Student: The target is an ACT domain-containing protein from Actinomycetospora.

Target sequence: MTTLEPARTATPSTADVERAVNGPGRRPSRLPRPWTIVTTGGMPGVMTLASSLCELGYRVPDFSVDVHEGVSCSSVSCTVALTTGECSEFAEQLRLLPGVLSVEPY

Starting antibody Fv: VH: QVQLVQSGAEVKKPGASVKVSCKASGYTGKNYVIHWVRQAPGQGLEWMGWILTGSGVQNYAQKVQGRVTMTADTSTSTAYMDLRSLRSDDTAVYYCARYDPRKGLAVWGQGTTVTVSS VL: DIVMTQTPLSLSVTPGQPASISCKSSQSLQVPDDRNLLYWYLQKPGQPPQLLIYEASNRASGVPDRFSGSGSGTDFTLKISRVEAEDVGIYYCMQGYSGPPTFGQGTKVEIK

In silico complex, binder last:
Amino acid sequence: MTTLEPARTATPSTADVERAVNGPGRRPSRLPRPWTIVTTGGMPGVMTLASSLCELGYRVPDFSVDVHEGVSCSSVSCTVALTTGECSEFAEQLRLLPGVLSVEPY
Amino acid sequence: QVQLVQSGAEVKKPGASVKVSCKASGYTGKNYVIHWVRQAPGQGLEWMGWILTGSGVQNYAQKVQGRVTMTADTSTSTAYMDLRSLRSDDTAVYYCARYDPRKGLAVWGQGTTVTVSS
Amino acid sequence: DIVMTQTPLSLSVTPGQPASISCKSSQSLQVPDDRNLLYWYLQKPGQPPQLLIYEASNRASGVPDRFSGSGSGTDFTLKISRVEAEDVGIYYCMQGYSGPPTFGQGTKVEIK
């Protein structure tokens, strides 16, 4: 007998998903977490960010960029697989990089 | 307070390599960015690259790409800049500087004079 | 690369008199939150550069209040309200906005 999946009526928060996955007695899981990162330096600055994410060893399942000629900064929207404990280190490391203006969870 | 102390002066022949060290004292943690900047005699400041310590992520100036390697040893809080295939126009004072996202190149080492002559 | 142009390249100043140094960038250094990624350094004779002003107008720790920075976009000014003997050296502006950081040519300040 095939079981039908219920329709989703609400979007759970990242915290709700983490609690469901990382309950008592489980090892922490890396969950996809959305970020908005603002860079300077146009396309070269975006490429430096992307290269840095790879060299730092982060898993980035989704990466999109809004680069507009004549606009001073680029907005990068990405998803990074992280545990709860890794989020502050991720943000702190990226904020140290030259050409990164802000790193905010979405 | 963060302080940066560099290795001593070097005299090299063309074609040799030089490795300059930059030791951080005070609290820096494992992750910080060191820039390398050089100044030829009587000239201005020329950026060479940066390294994020801990991970080793780096970015080099095009002029020295292929001849420079920047590394760091977090156990000793020391960054290194290795410049290979030296030429006479590499004669300069080499500075390390700690990058701060707000203050830019906020703390500088004392400089290391590298002289390349035959 | 962003070109940084300083004027004048040399200043000779009577002690106690004001001094002013201009730095112009080839493109705007202003970011959306109205910060300007422009920095001023003093290199005293025989010393490394030291930070004077960050983000165009903020004095670094320990820098006397006779130093002030102003400007936005592409035009920036460093002012010394009363030049003292210890202010002698070469002043550099630097951009931290895009690509590699780049420096102005330097302005040598001397006491006459």

Tutor: All structures and binding outcomes here are computed predictions, with no experiment behind them.

Student: I number each chain sequentially, using H: for heavy, L: for light and no prefix for the target. Is the predicted effect of H:P101N with L:Y97E on affinity positive, negative, or null?

Tutor: Strongly negative, so the starting design remains the baseline. There, H:P101 rests against L96, while L:Y97 in CDR-L3 lies against T40 and S72 and hydrogen-bonds to both. The mutant cannot be placed reliably on the target. Replacing both rings with polar side chains plausibly removes useful packing surface.

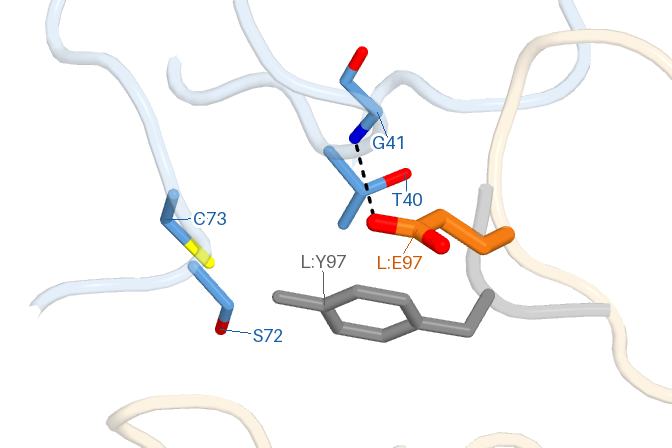
L:Y97E near T40, G41, S72 and C73, with the old side chain gray, the new one orange and target residues blue. Each close-up shows one of several predicted models, with close polar atoms joined by dashes; a bond that most other predictions lack is treated as absent in the text.

Student: Would H:Y99Q with L:Y97L impair recognition of the target?

Tutor: Yes, predicted recognition is severely impaired. In the baseline, H:Y99 in CDR-H3 leans on the target's loop residue P98. The mutant's binding position is uncertain, but glutamine lacks an aromatic face for that proline, and leucine lacks the hydroxyl that L:Y97 offers the S72 backbone.

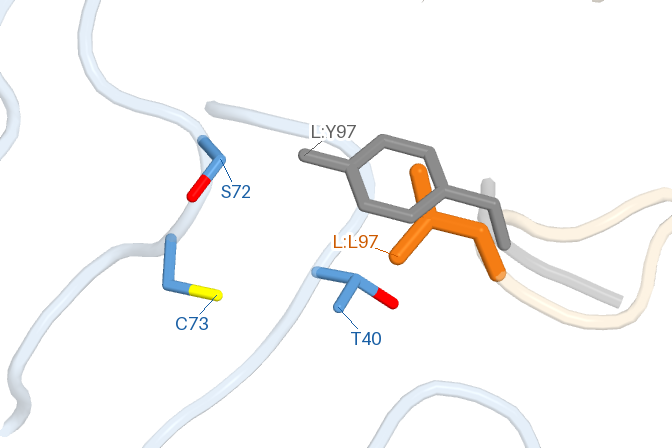
L:Y97L laid onto the baseline pose, beside T40, S72 and C73.

Student: Is H:H35G with H:Y99F an upgrade over the baseline?

Tutor: No, it is a large predicted downgrade. Both original residues meet P98, H:H35 only lightly, and the mutant has no dependable model of binding. Phenylalanine keeps the ring, so the cause could be the missing hydroxyl, a cavity left by glycine, or both.

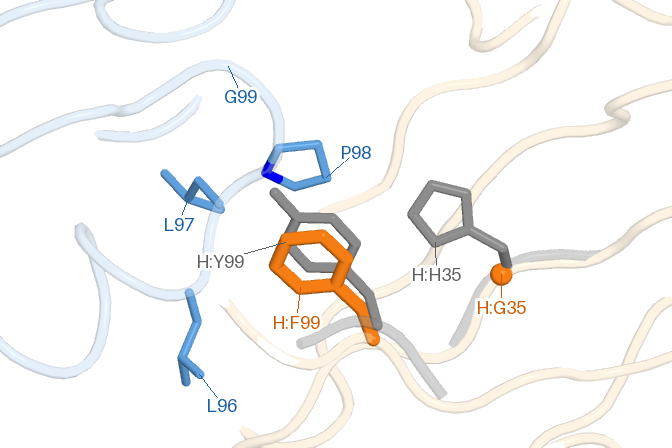
H:Y99F and H:H35G laid onto the baseline pose, near target residues L96 to G99.

Student: Which way do L:R35W and L:Y97S move affinity?

Tutor: Sharply down, by prediction. L:R35 originally just grazes the target's L101, whereas L:Y97 is closely engaged with T40 and S72. Serine probably cannot fill the tyrosine's space, though the mutant's placement is unresolved and the bulky tryptophan may also hurt.

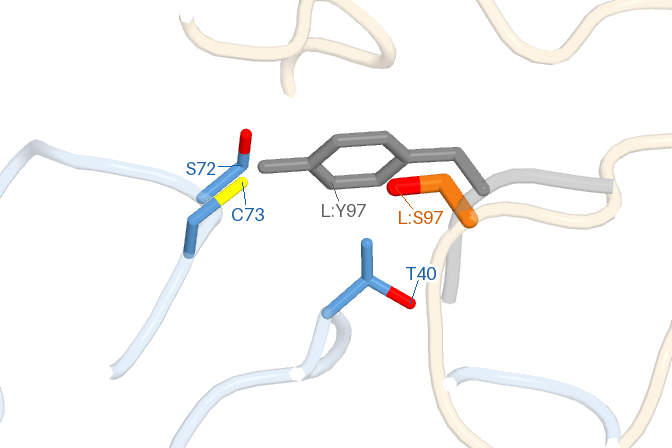
L:Y97S beside T40, S72 and C73.

Student: Suppose I say H:Q58T with L:Q30L impairs recognition. True?

Tutor: Not true; predicted recognition improves, and both substitutions enter the baseline. In CDR-H2, H:Q58 only brushes the helix residue E55, while H:T58 hydrogen-bonds to it through its own backbone. L:L30 stays marginal at S72, like the glutamine, and L:Y97 gains packing and hydrogen bonds with G41. The loops may be settling into a better fit, but neither substitution can take sole credit.

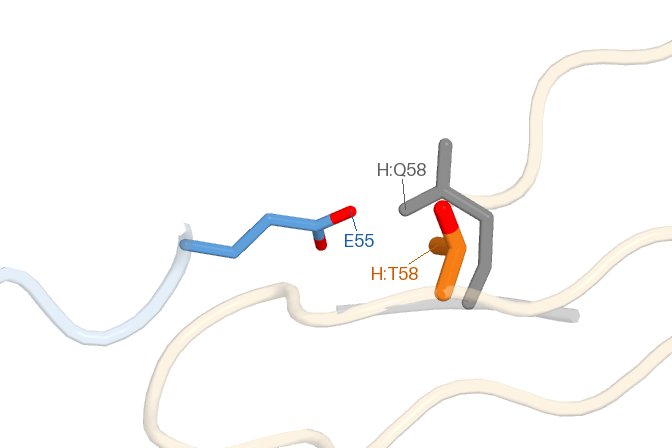
H:Q58T beside E55.

Student: Does H:H35M with H:S55F upgrade binding?

Tutor: No, predicted binding is far worse. H:H35 skims P98 and H:S55 skims L56 and Q93 in the baseline, and the mutant finds no convincing position. Such light contacts explain little, although phenylalanine might crowd the target's helices.

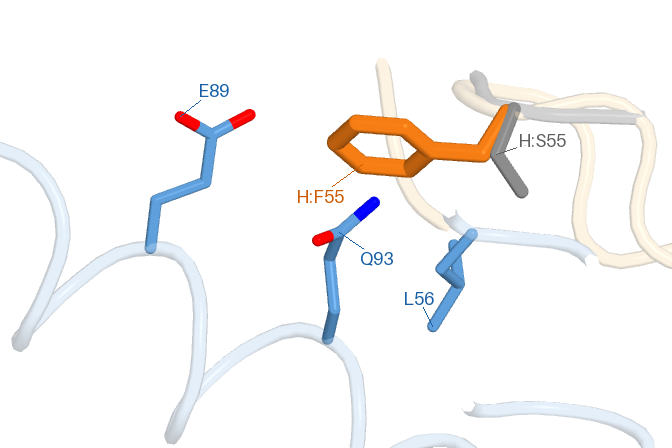
H:S55F laid onto the baseline pose, near L56, E89 and Q93.

Student: For H:L52S with H:S55R, is the effect on affinity positive, negative, or null?

Tutor: Strongly negative in the prediction. H:L52 nestles against L96 and L97, whereas serine hardly reaches L97. The arginine gains packing on L56 and a hydrogen bond to its backbone, and H:Y99 picks up L96. These gains apparently fail to replace the lost hydrophobic fit, though arginine could carry its own cost.

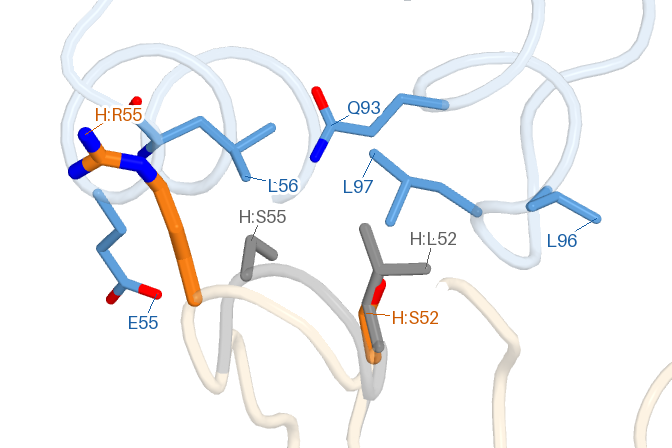
H:S55R and H:L52S with E55, L56, Q93, L96 and L97.

Student: Would recognition suffer with H:G29S and L:G99L?

Tutor: No, it is predicted to improve, and both join the baseline. Neither H:G29 nor H:S29 holds a lasting target contact. The light-chain substitution trades faint contact with the target's P98 and G99 for faint contact with T48. Meanwhile, H:N31 takes over from H:P101 against L96. Replacing glycines may steady the loops, but the contacts alone do not explain the gain.

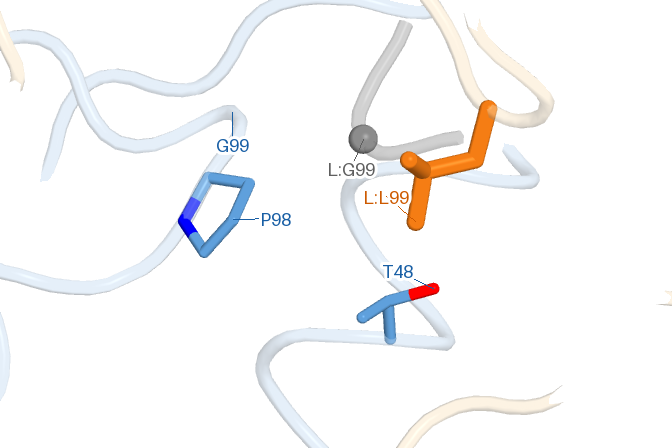
L:G99L with target residues T48, P98 and G99.

Student: Is L:L30N with L:L37H a step up?

Tutor: No, it is a step down in predicted binding. The backbone hydrogen bond that L:L30 now makes to S72 fades to a slight touch. L:H37 keeps the leucine's glancing contact with T40 and adds one with the target's L101, where L:V31 loses its packing. L:L99 settles against T48, but the loosening of CDR-L1 seems to matter more.

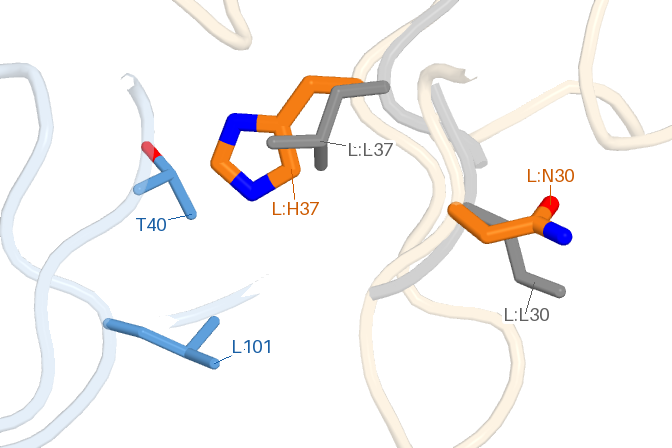
L:L37H and L:L30N with target residues T40 and L101.

Student: What is the effect of H:Y99N with L:L30V on affinity?

Tutor: A large predicted loss. The antibody adopts a different pose, with H:N99 hydrogen-bonding to S72 instead of covering P98, and L:V30 left without a stable contact. A new polar bond seems a poor exchange for the original arrangement.

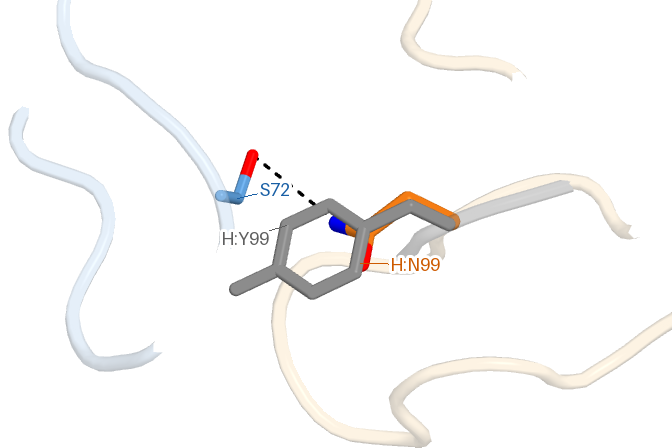
H:Y99N near S72, with the baseline antibody laid onto the new pose.

Student: H:Y99N paired with L:R35V would impair recognition. True?

Tutor: True, and badly, according to the prediction. The mutant gives up the ring on P98 and the arginine near the target's L101, and no trustworthy complex emerges. Suspicion falls on the shared H:Y99N, although it never appears alone.

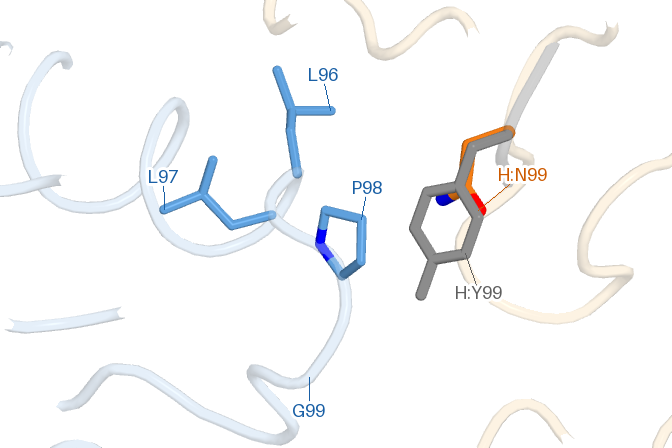
H:Y99N laid onto the baseline pose, near target residues L96 to G99.

Student: Is H:V33N with H:S55T an upgrade?

Tutor: No, it is a predicted sideways move, so the baseline stays. H:V33 sits against L96 and P98, while asparagine instead hydrogen-bonds to the L96 backbone. H:T55 fits more closely than serine against L56 and Q93. Elsewhere, H:K30 gains a salt bridge with E89, and H:Y99 and H:P101 close on L96, but H:N31 loses its packing on L96 and H:L52 on L97. Gains and losses appear to cancel.

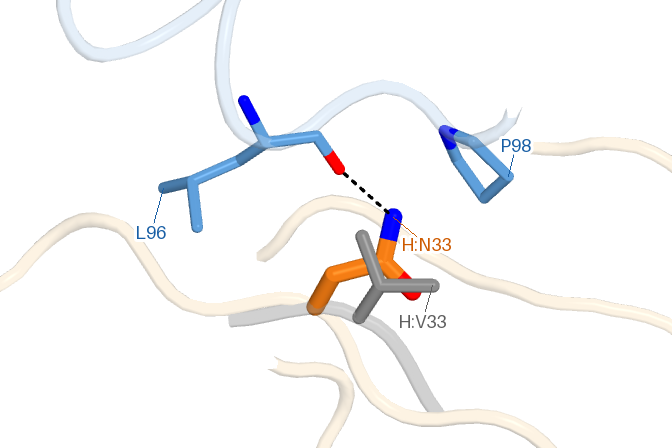
H:V33N beside L96 and P98.

Student: Do H:T58H and L:L30Y raise affinity, lower it, or leave it alone?

Tutor: Predicted affinity is about the same, and neither is kept. The backbone hydrogen bonds to E55 and S72 give way to light contacts, and H:N31 and H:L52 lose packing in the L96 and L97 patch. The contacts do not explain why this costs so little, but those bonds seem dispensable.

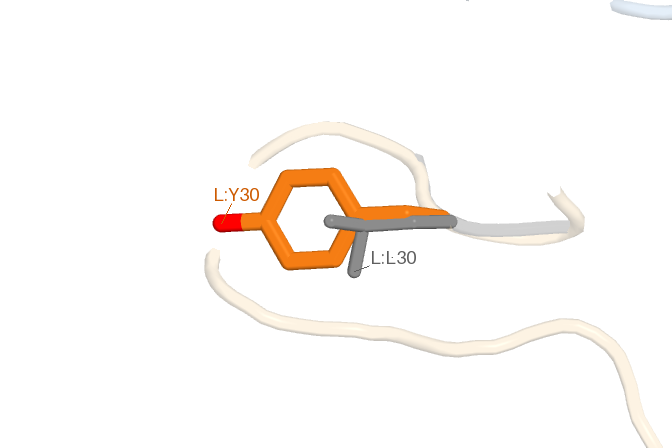
L:L30Y, with no target residue close enough to be drawn.

Student: Would H:V33Y with H:V57N impair recognition?

Tutor: Yes, a severe loss is predicted. In the baseline, H:V33 meets L96 and P98, and H:V57 lies along the helix at S52, E55 and L56. The mutant has no reliable placement. Tyrosine may be too large for the first site, or asparagine too polar for the second.

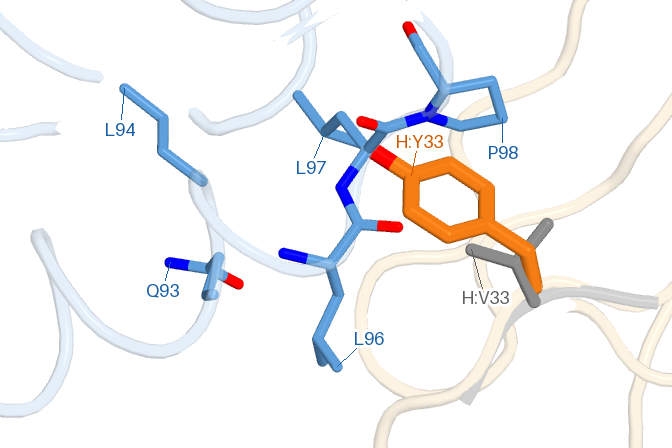
H:V33Y laid onto the baseline pose, near Q93, L94, L96, L97 and P98.

Student: Does H:W50Y with H:P101L improve on the baseline?

Tutor: No, it is a major downgrade in modelled binding. H:W50 spans L97 and P98, while the smaller tyrosine retains only P98. H:L101 brushes R95 and V100, where proline brushes R95 and L96. Packing also disappears between H:N31 and L96, H:V33 and P98, and H:V57 and S52, suggesting a wider loosening of the heavy chain's hold.

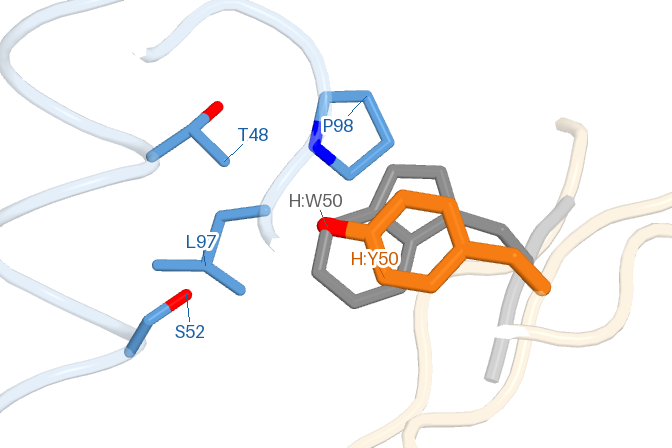
H:W50Y with T48, S52, L97 and P98.

Student: Is H:N31Q with H:V57K positive, negative, or null for affinity?

Tutor: Predicted to be strongly negative. The original residues rest on L96 and the S52 to L56 helix, respectively, and the mutant's contacts are too uncertain to read. A long, charged lysine may fit poorly where compact valine sits, even with E55 nearby, though the longer glutamine could contribute.

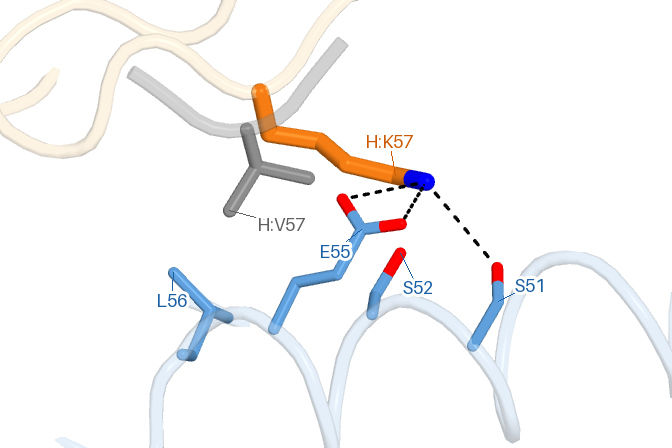
H:V57K beside S51, S52, E55 and L56.

Student: Is it true that H:Y99E with H:P101N impairs recognition?

Tutor: True, predicted recognition falls steeply. H:Y99 covers P98 in the baseline, with H:P101 at the edge of R95 and L96. The mutant shows no clear binding mode. A charge and an amide probably suit this largely nonpolar patch poorly.

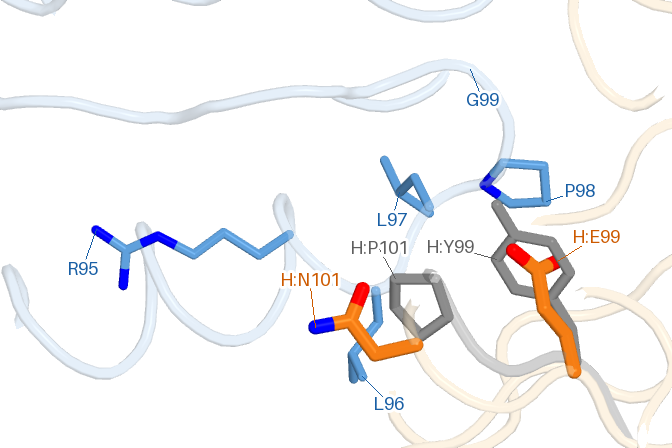
H:Y99E and H:P101N laid onto the baseline pose, near target residues R95 to G99.

Student: Is H:N31S with H:W50F an upgrade for binding?

Tutor: No, it is a large predicted downgrade. The pose changes: H:S31 grazes C54 and H:F50 lies against M47, whereas the original pair covers L96, L97 and P98. The smaller side chains may be unable to hold the antibody on that patch.

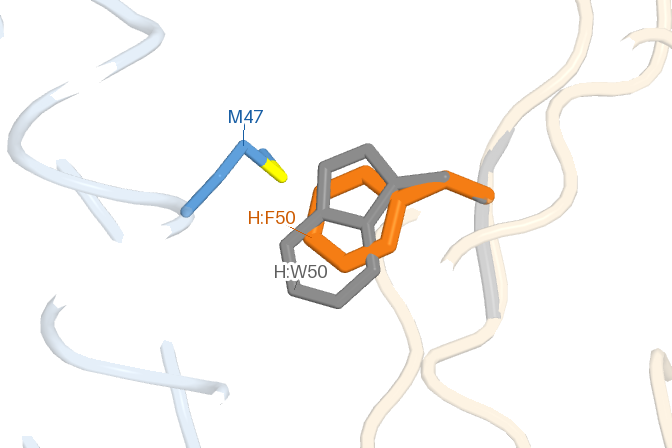
H:W50F near M47, with the baseline antibody laid onto the new pose.

Student: Which design ranks highest overall?

Tutor: The one carrying H:G29S, H:Q58T, L:Q30L and L:G99L, with a confidently modelled interface and far better predicted binding than the start.

Its sequence: VH: QVQLVQSGAEVKKPGASVKVSCKASGYTSKNYVIHWVRQAPGQGLEWMGWILTGSGVTNYAQKVQGRVTMTADTSTSTAYMDLRSLRSDDTAVYYCARYDPRKGLAVWGQGTTVTVSS VL: DIVMTQTPLSLSVTPGQPASISCKSSQSLLVPDDRNLLYWYLQKPGQPPQLLIYEASNRASGVPDRFSGSGSGTDFTLKISRVEAEDVGIYYCMQGYSLPPTFGQGTKVEIK

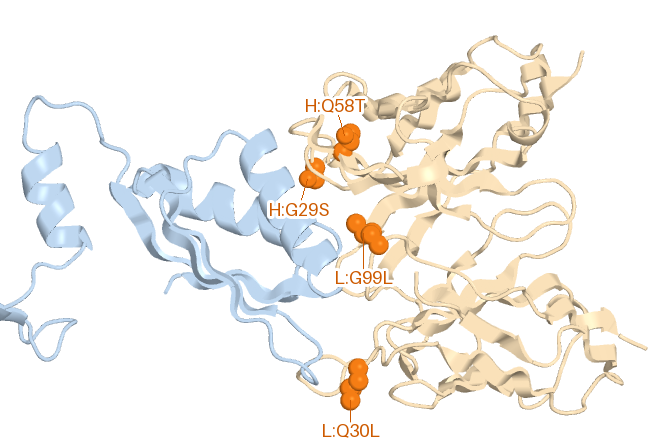
The whole final complex, with the target pale blue, the binder pale orange and side chains that differ from the start as orange spheres.

Student: What does this target want from a binder?

Tutor: The predictions favor mostly hydrophobic cover over L96, L97 and P98: broad aromatics at H:W50 and H:Y99, aliphatic side chains at H:V33 and H:L52, and H:N31 alongside. On the neighboring helix they favor compact H:V57, with the H:T58 backbone reaching E55. In the light chain, they favor a ring and hydroxyl at L:Y97 for T40, G41 and S72, nonpolar L:V31 and L:P32 against C73, and the L:L30 backbone near S72.

Because the substitutions come in pairs, individual preferences are inferences. H:V33N with H:S55T is tolerated, as is H:T58H with L:L30Y. The predictions argue against shrinking H:W50 or H:L52, replacing H:Y99 or L:Y97, and making H:V57 polar or charged. Mutants altering H:H35, H:P101 or L:R35 also fare badly, so a light contact is no assurance that a position is free to change.